Interviewer: The target is a plectin-like protein from the whale shark, Rhincodon typus, possibly a single domain: MEPENSSKRLYKDTAREAQQLEVFERWINYHLEKRQLSRRSVNVLQDLQDGEFFIIFLEALTGDLLPRITGLWFLLTFFTYWRRKWNLEIAFTYLEQQQINLGNISINEILSGNPDVILQLMGNLVAHYEVIIPEQGYSLKQQTVFI

The starting design is a 94-residue minibinder: RRRRRRRRRRELLDEINEVFDDAEERFGEVDEKQREIIQEAREGADLDEEEKKKKRPYTKARLDALRDEFEDVGETADAKLLALVDKLEEVDDD

Backbone model:
Amino acid sequence: MEPENSSKRLYKDTAREAQQLEVFERWINYHLEKRQLSRRSVNVLQDLQDGEFFIIFLEALTGDLLPRITGLWFLLTFFTYWRRKWNLEIAFTYLEQQQINLGNISINEILSGNPDVILQLMGNLVAHYEVIIPEQGYSLKQQTVFI
Amino acid sequence: RRRRRRRRRRELLDEINEVFDDAEERFGEVDEKQREIIQEAREGADLDEEEKKKKRPYTKARLDALRDEFEDVGETADAKLLALVDKLEEVDDD
């Protein structure tokens, strides 16, 4: 008897994660486009750990302005850690003020690129700010729903 | 003359290292101030919602001012570094 059950579980979990990432990417890019920003997410996991991109996205999502570090200076490329840490601290503080449950997610877990933590964070953001349309071939016809 | 050039070159390289060390220290100080501002905001979590709304613009203004300090640290360090690199190139061209 082949271990098909284990292979099916792994494949199904990977496919669902890829589908989630695609939905999150489309959601992010919809809000950026709506604000007429040229910035786009191409790798959600990396883009959220950047900090600056995360704040740009939160600004697009909410219309609020957050005090991010833009990181344009030569020396700041050597101090990427401080820039990313500043921006992630601002993002997390903002989300706490919006009463989003961040649980025990730490800035260090985001900085290290932990995919489970980043996906959990994205799910909490979507639940708070928008409704995701199920992939059952439906889209809501219009209005306040992203899809 | 050669001895004087080598000594000046070494002094400039030491100054460049000091720019990096000072910038690292200053960024750490800004990070500490950021955490203090955030901690103060968190300690106000028991306030009613009306008081929290009043405090949010104040906390944001403090973070905006501190962000300006962060960027000033970077701008100042960049200016010092570029000036030192220019001086180092002048020494090497002699």
């Amino acid at each position: 008897m082949e271990p098909e059950n284990s292979s099916k579980r792994l494949y199904k979990d990977t496919a669902r994660e890829a589908q989630q990432l695609e939905v999150f990417e489309r959601w992010i890019n919809y809000h950026l486009e709506k604000r007429q920003l040229s910035r786009r997410s191409v790798n959600v996991l990396q883009d959220l750990q950047d900090g600056e991109f995360f704040i740009i996205f939160l600004e697009a999502l909410t219309g609020d302005l957050l005090p991010r570090i833009t990181g344009l200076w030569f020396l700041l490329t050597f101090f990427t850690y401080w820039r990313r840490k500043w921006n992630l601290e601002i993002a997390f503080t903002y989300l706490e003020q919006q009463q989003i449950n961040l649980g025990n997610i730490s800035i260090n877990e985001i900085l290290s690129g932990n995919p489970d933590v980043i996906l959990q964070l994205m799910g909490n953001l979507v639940a708070h700010y928008e409704v995701i349309i199920p992939e059952q071939g439906y889209s809501l016809k219009q209005q306040t729903v992203f899809i | 003359r050669r001895r004087r050039r080598r000594r000046r070159r070494r002094e400039l390289l030491d100054e460049i290292n000091e720019v990096f060390d000072d910038a690292e220290e200053r960024f750490g100080e800004v990070d500490e101030k950021q955490r203090e501002i955030i901690q103060e905001a968190r300690e106000g979590a028991d306030l009613d919602e009306e008081e929290k709304k009043k405090k949010r613009p104040y906390t944001k203004a403090r973070l905006d001012a501190l962000r300006d300090e962060f960027e000033d640290v970077g701008e100042t360090a960049d200016a010092k570094l570029l000036a030192l690199v220019d001086k180092l190139e002048e020494v090497d061209d002699d």

How does it sit?

Designer: Every structure and outcome here is computed from a modelled interface, not measured. The binder's first helix lies along the target's Phe78, Phe79, Trp82 and Trp86, with salt bridges to Lys85 and Glu96. Its second helix shares those tryptophans and reaches the target loop from Pro67 to Leu75.

Interviewer: The first candidate changes aspartate 78 to glutamate. What does that aspartate do?

Designer: It rests against the target's Phe74 and Leu75, hydrogen bonding to the Leu75 backbone. With the mutation, predicted binding is improved, and this becomes the current lead. Glutamate gives up the hydrogen bond but meets the target's Trp73 and Phe74, so its extra length may suit these rings.

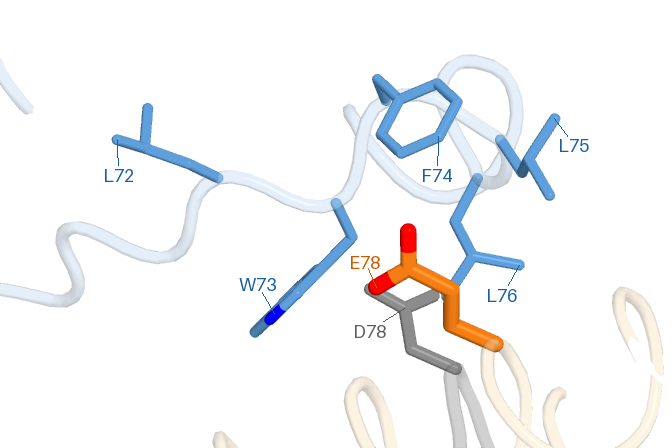
Aspartate 78 to glutamate near target Trp73, Phe74 and Leu75, with the old side chain gray, the new one orange and target residues blue. These views use one predicted model apiece and draw its polar contacts as dashes; the text follows the consensus of the predictions, so the two can differ.

Interviewer: What about glutamate 24 to valine with glutamate 75 to threonine?

Designer: The binder's Glu24 leans on and hydrogen bonds to target Trp82, while its Glu75 only grazes target Trp73. The pair is predicted to be damaging. Valine touches target Phe78 instead, and threonine finds no lasting partner. The lost hydrogen bond is a plausible cause, though the two mutations cannot be separated.

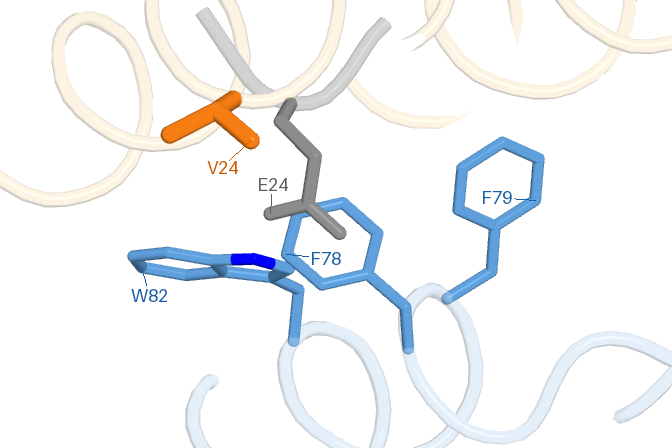
Glutamate 24 to valine, with target Phe78, Phe79 and Trp82.

Interviewer: And arginine 56 to tyrosine?

Designer: In the current lead, that arginine lies against Val145 and Ile147 at the target's tail. Predicted binding is reduced. Tyrosine keeps both neighbours and adds target Phe146, so the contacts do not explain the decline.

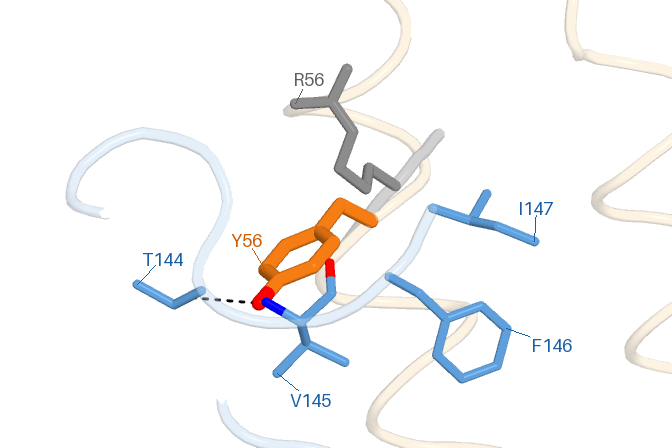
Arginine 56 to tyrosine, with target Val145, Phe146 and Ile147.

Interviewer: How does phenylalanine 20 to tryptophan fare?

Designer: This first-helix phenylalanine nestles against the target's Phe78 and Phe79. The mutation is predicted to be tolerated, without displacing the current lead. Tryptophan meets the same rings, and binder Glu75 picks up target Phe74. There seems to be room for a larger aromatic, but little reward.

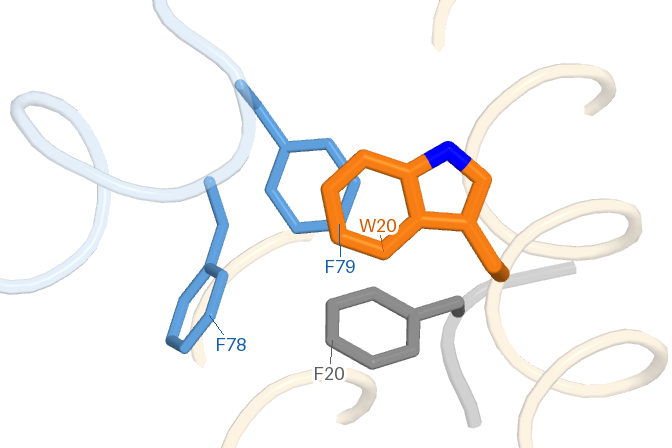
Phenylalanine 20 to tryptophan, with target Phe78 and Phe79.

Interviewer: What happens with phenylalanine 27 to leucine?

Designer: The binder's Phe27 sits against target Phe79 and Trp82. Here predicted binding is reduced. Leucine still reaches both, but binder Phe20 loses target Phe79, and binder Glu24 loses its hydrogen bond to target Trp82. The broad, flat ring probably supports this aromatic cluster in a way leucine cannot.

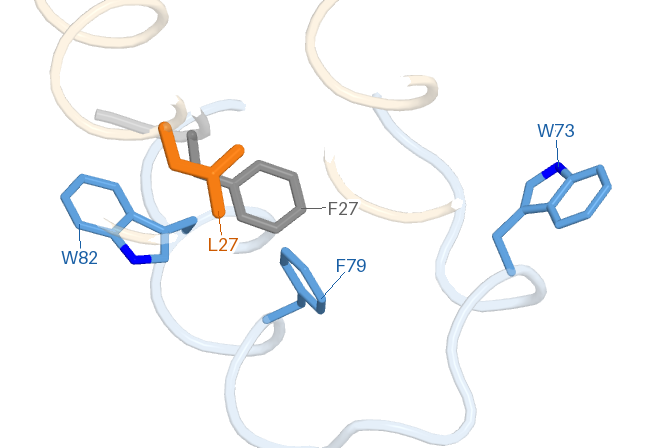
Phenylalanine 27 to leucine, with target Trp73, Phe79 and Trp82.

Interviewer: And glutamine 34 to lysine?

Designer: The glutamine contacts the target's Trp86 and Glu89 and hydrogen bonds to the Trp86 backbone. Replacing it is predicted to be damaging. Lysine stays beside Trp86 and forms a salt bridge with Glu89, but the hydrogen bond goes, as does binder Val30's contact with that tryptophan. The new charge pair apparently does not repay those losses.

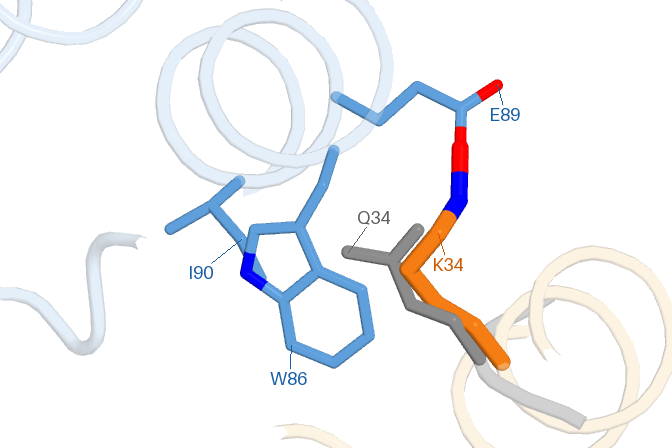
Glutamine 34 to lysine, with target Trp86, Glu89 and Ile90.

Interviewer: What does phenylalanine 20 to tyrosine do?

Designer: The starting point is again the ring against target Phe78 and Phe79. Predicted binding is essentially unchanged, so the current lead stays. Tyrosine hydrogen bonds to the target's Leu75 backbone and touches Leu76 and Phe78, but leaves Phe79. That looks like an even trade.

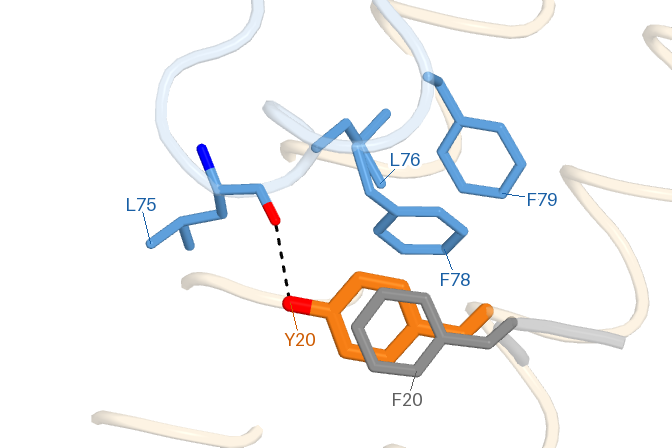
Phenylalanine 20 to tyrosine, with target Leu75, Leu76, Phe78 and Phe79.

Interviewer: How about alanine 23 to leucine?

Designer: The alanine's methyl group touches target Phe79. This mutation is predicted to be severely damaging. The binder no longer has a reliable modelled position, so there are no new contacts to read. Most likely the helix runs too close to that ring to admit a leucine.

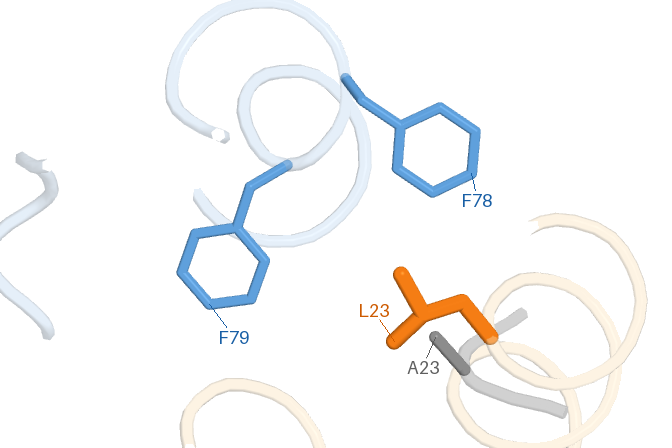
Alanine 23 to leucine, with target Phe78 and Phe79.

Interviewer: What if phenylalanine 27 to leucine comes with aspartate 31 to asparagine?

Designer: Binder Phe27 contacts target Phe79 and Trp82, while binder Asp31 lies against target Trp82 and forms a salt bridge with Lys85. Predicted binding is sharply reduced, and no trustworthy arrangement emerges. Since the leucine alone costs less, neutralizing the aspartate probably adds to the harm, at least in this combination.

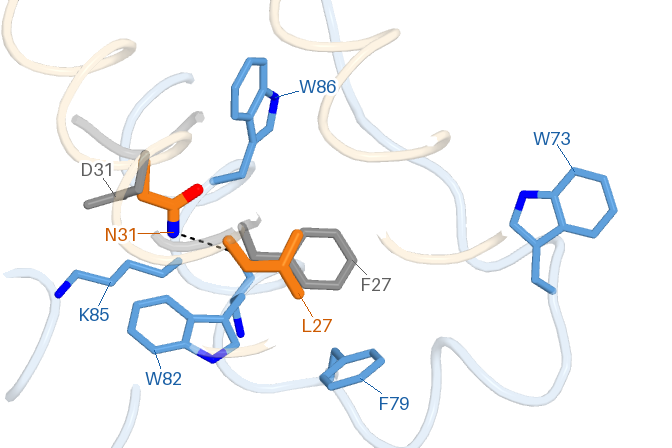
Aspartate 31 to asparagine and phenylalanine 27 to leucine, with target Phe79, Trp82, Lys85 and Trp86.

Interviewer: Where does aspartate 64 to phenylalanine take things?

Designer: That second-helix aspartate only brushes target Pro67. The mutation is predicted to be advantageous, and it joins Glu78 in the current lead. The ring covers the target's Leu65, Leu66 and Pro67, a nonpolar patch likely better suited to it than to a charge. Binder Lys60 and Arg67 also gain hydrogen bonds to the backbones of target Leu65 and Arg68 respectively, and binder Leu63 reaches target Ile90.

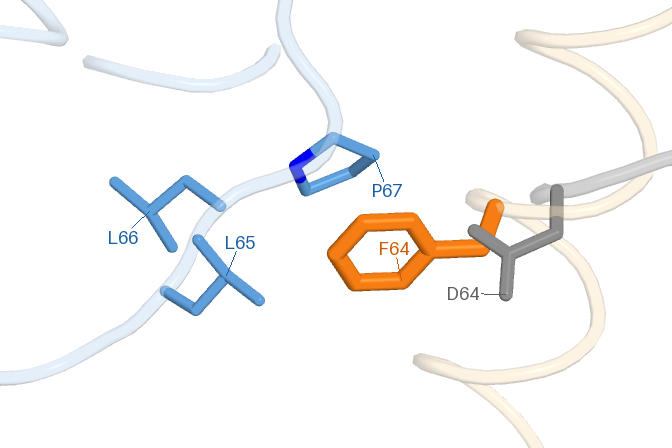
Aspartate 64 to phenylalanine, with target Leu65, Leu66 and Pro67.

Interviewer: And arginine 56 to tyrosine together with glycine 74 to glutamine?

Designer: In this lead, binder Arg56 has no consistent partner, and binder Gly74 just skims target Trp73. Predicted binding is improved, and both mutations carry forward. Tyrosine now lies against the target's Tyr94 and Gln97. Glutamine hydrogen bonds to the target's Thr70 backbone and touches Leu72, which binder Glu78 also reaches. Meanwhile binder Glu71 loses its hydrogen bonds to the backbones of target Thr70 and Gly71, and binder Arg67 stops leaning on target Arg68.

Neither mutation can take sole credit. The tyrosine faces a different surface than in its earlier candidate, which may explain the different result.

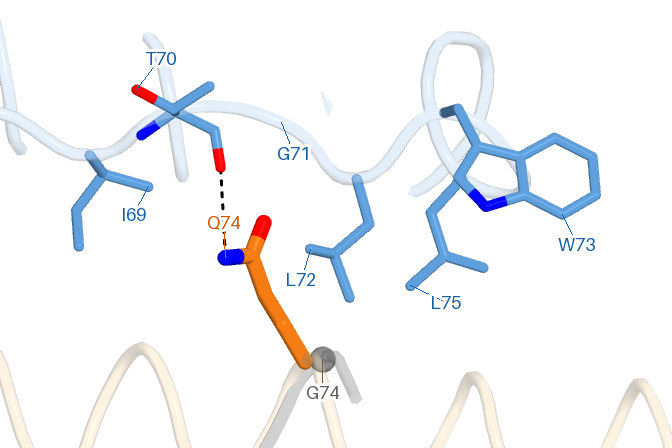
Glycine 74 to glutamine, with target Thr70, Gly71, Leu72 and Trp73.

Interviewer: What does tyrosine 56 to asparagine show?

Designer: It removes the ring beside target Tyr94 and Gln97, and predicted binding is reduced. Asparagine makes no stable contact, probably because it is too short. That suggests the tyrosine contributes in its present setting.

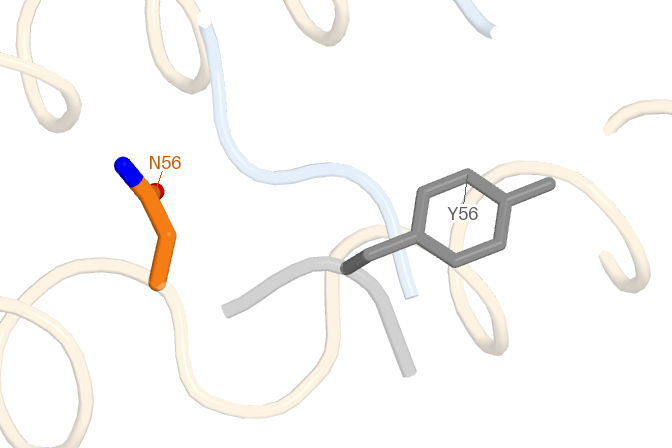
Tyrosine 56 to asparagine, with the old binder laid onto the new pose and no target residue close enough to draw.

Interviewer: How about glutamate 24 to serine with aspartate 31 to leucine?

Designer: Binder Glu24 touches target Phe79 and hydrogen bonds to Trp82, while binder Asp31 meets target Trp82 and pairs with Lys85. Together the mutations are predicted to be highly damaging. The binder shifts, leaving serine at the fringe of target Trp82 and Trp86, and leucine against target Glu89, Ile90 and Thr93. Binder Ala23 loses target Phe79, binder Glu78 loses target Leu75, and binder Leu81 swaps target Phe74 for Phe79. The two acids may hold the helix in register, though their shares are unresolved.

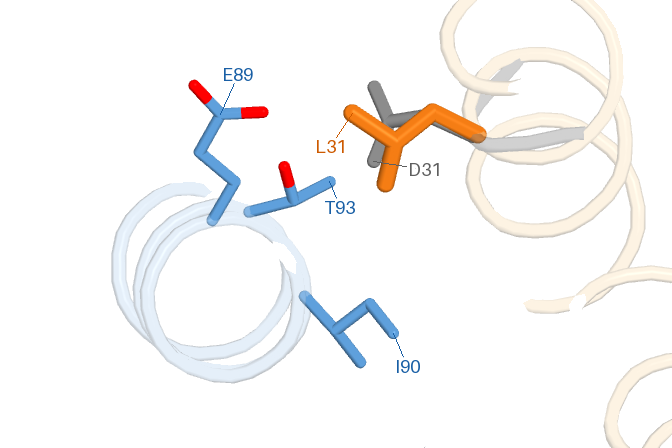
Aspartate 31 to leucine, with target Glu89, Ile90 and Thr93 and the old binder laid onto the new pose.

Interviewer: And phenylalanine 64 to tryptophan?

Designer: The phenylalanine covers target Leu65, Leu66 and Pro67. The swap leaves predicted binding about unchanged, and the current lead keeps phenylalanine. Tryptophan covers the same patch, while binder Ile38 gains target Glu89. Either ring seems large enough.

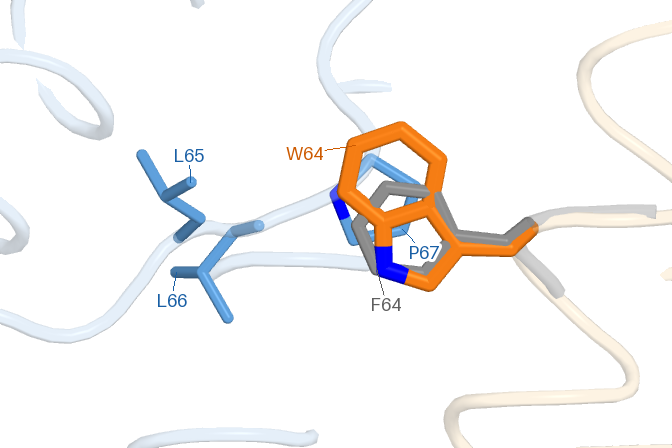
Phenylalanine 64 to tryptophan, with target Leu65, Leu66 and Pro67.

Interviewer: What about arginine 42 to glycine with leucine 66 to methionine?

Designer: Binder Arg42 forms a salt bridge with target Glu96, and binder Leu66 presses against target Trp86. This candidate's predicted binding is reduced. Methionine keeps the tryptophan contact, but glycine has no steady partner. The missing salt bridge and glycine's tendency to loosen helices are plausible causes, although methionine could share the blame.

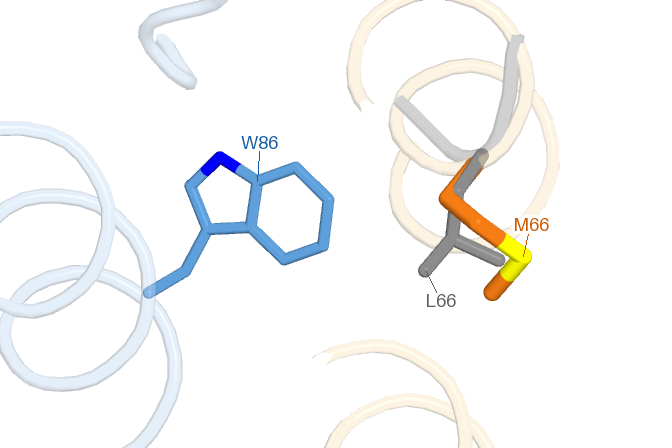
Leucine 66 to methionine, with target Trp86.

Interviewer: And phenylalanine 64 to proline?

Designer: Again this replaces the ring over target Leu65, Leu66 and Pro67. Predicted binding is greatly reduced. Proline makes no dependable contact, binder Tyr56 leaves target Tyr94 and Gln97, and binder Glu24 leaves target Phe79. New contacts, from binder Leu63 to target Trp86 and binder Ala77 to target Phe79, evidently fail to compensate. Proline probably distorts the helix as well as uncovering the patch.

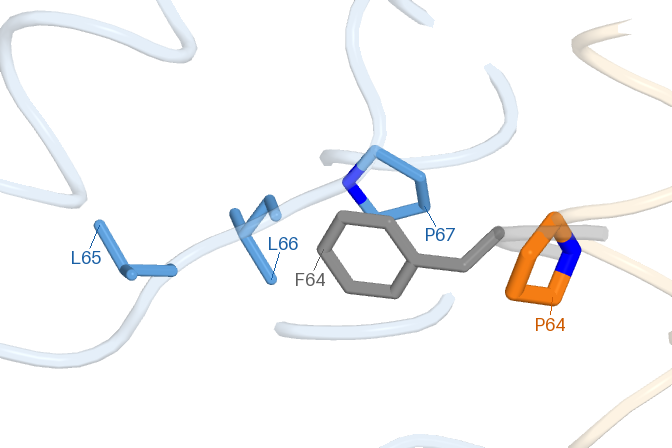
Phenylalanine 64 to proline, with target Leu65, Leu66 and Pro67.

Interviewer: Which design comes out best overall?

Designer: The one carrying arginine 56 to tyrosine, aspartate 64 to phenylalanine, glycine 74 to glutamine and aspartate 78 to glutamate, all in the second helix. Its predicted binding is greatly improved over the start, and its interface is modelled with confidence.

Its sequence is: RRRRRRRRRRELLDEINEVFDDAEERFGEVDEKQREIIQEAREGADLDEEEKKKKYPYTKARLFALRDEFEDVQETAEAKLLALVDKLEEVDDD

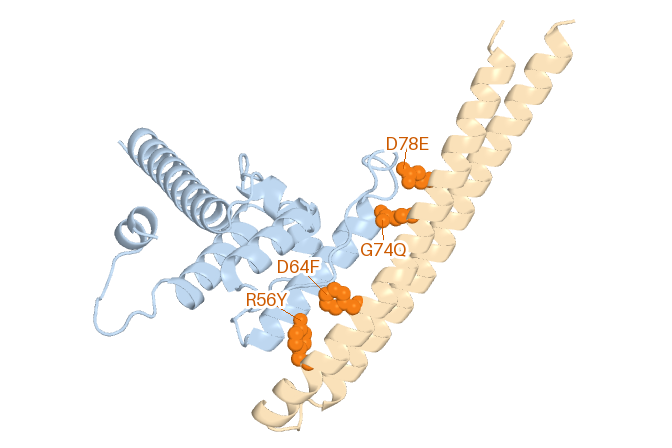
The whole final complex, with the target pale blue, the binder pale orange and side chains that differ from the start as orange spheres.

Interviewer: So what does this target want from a binder?

Designer: The predictions favor a close fit around its Phe78, Phe79, Trp82 and Trp86. On the binder's first helix, that means an aromatic at 20, a small alanine at 23 and phenylalanine at 27. They also favor keeping the polar partners: binder Glu24 for target Trp82, Asp31 for target Lys85, Gln34 for the target's Trp86 backbone and Arg42 for target Glu96. Among these, only Gln34 is examined alone.

On the second helix, they favor phenylalanine or tryptophan at 64 over the target's Leu65 to Pro67 patch, and glutamate at 78 beside target Phe74. Tyrosine at 56 suits a design where it can reach target Tyr94 and Gln97, accompanied here by glutamine at 74 against the target's loop. Binder Leu66, Arg67 and Phe70 complete the modelled surface around target Trp86.

They argue against bulk at binder position 23, leucine at 27, lysine at 34, proline at 64 and stripping the acids from 24 and 31. An added contact or salt bridge does not by itself mean better predicted binding, especially when it displaces an existing one.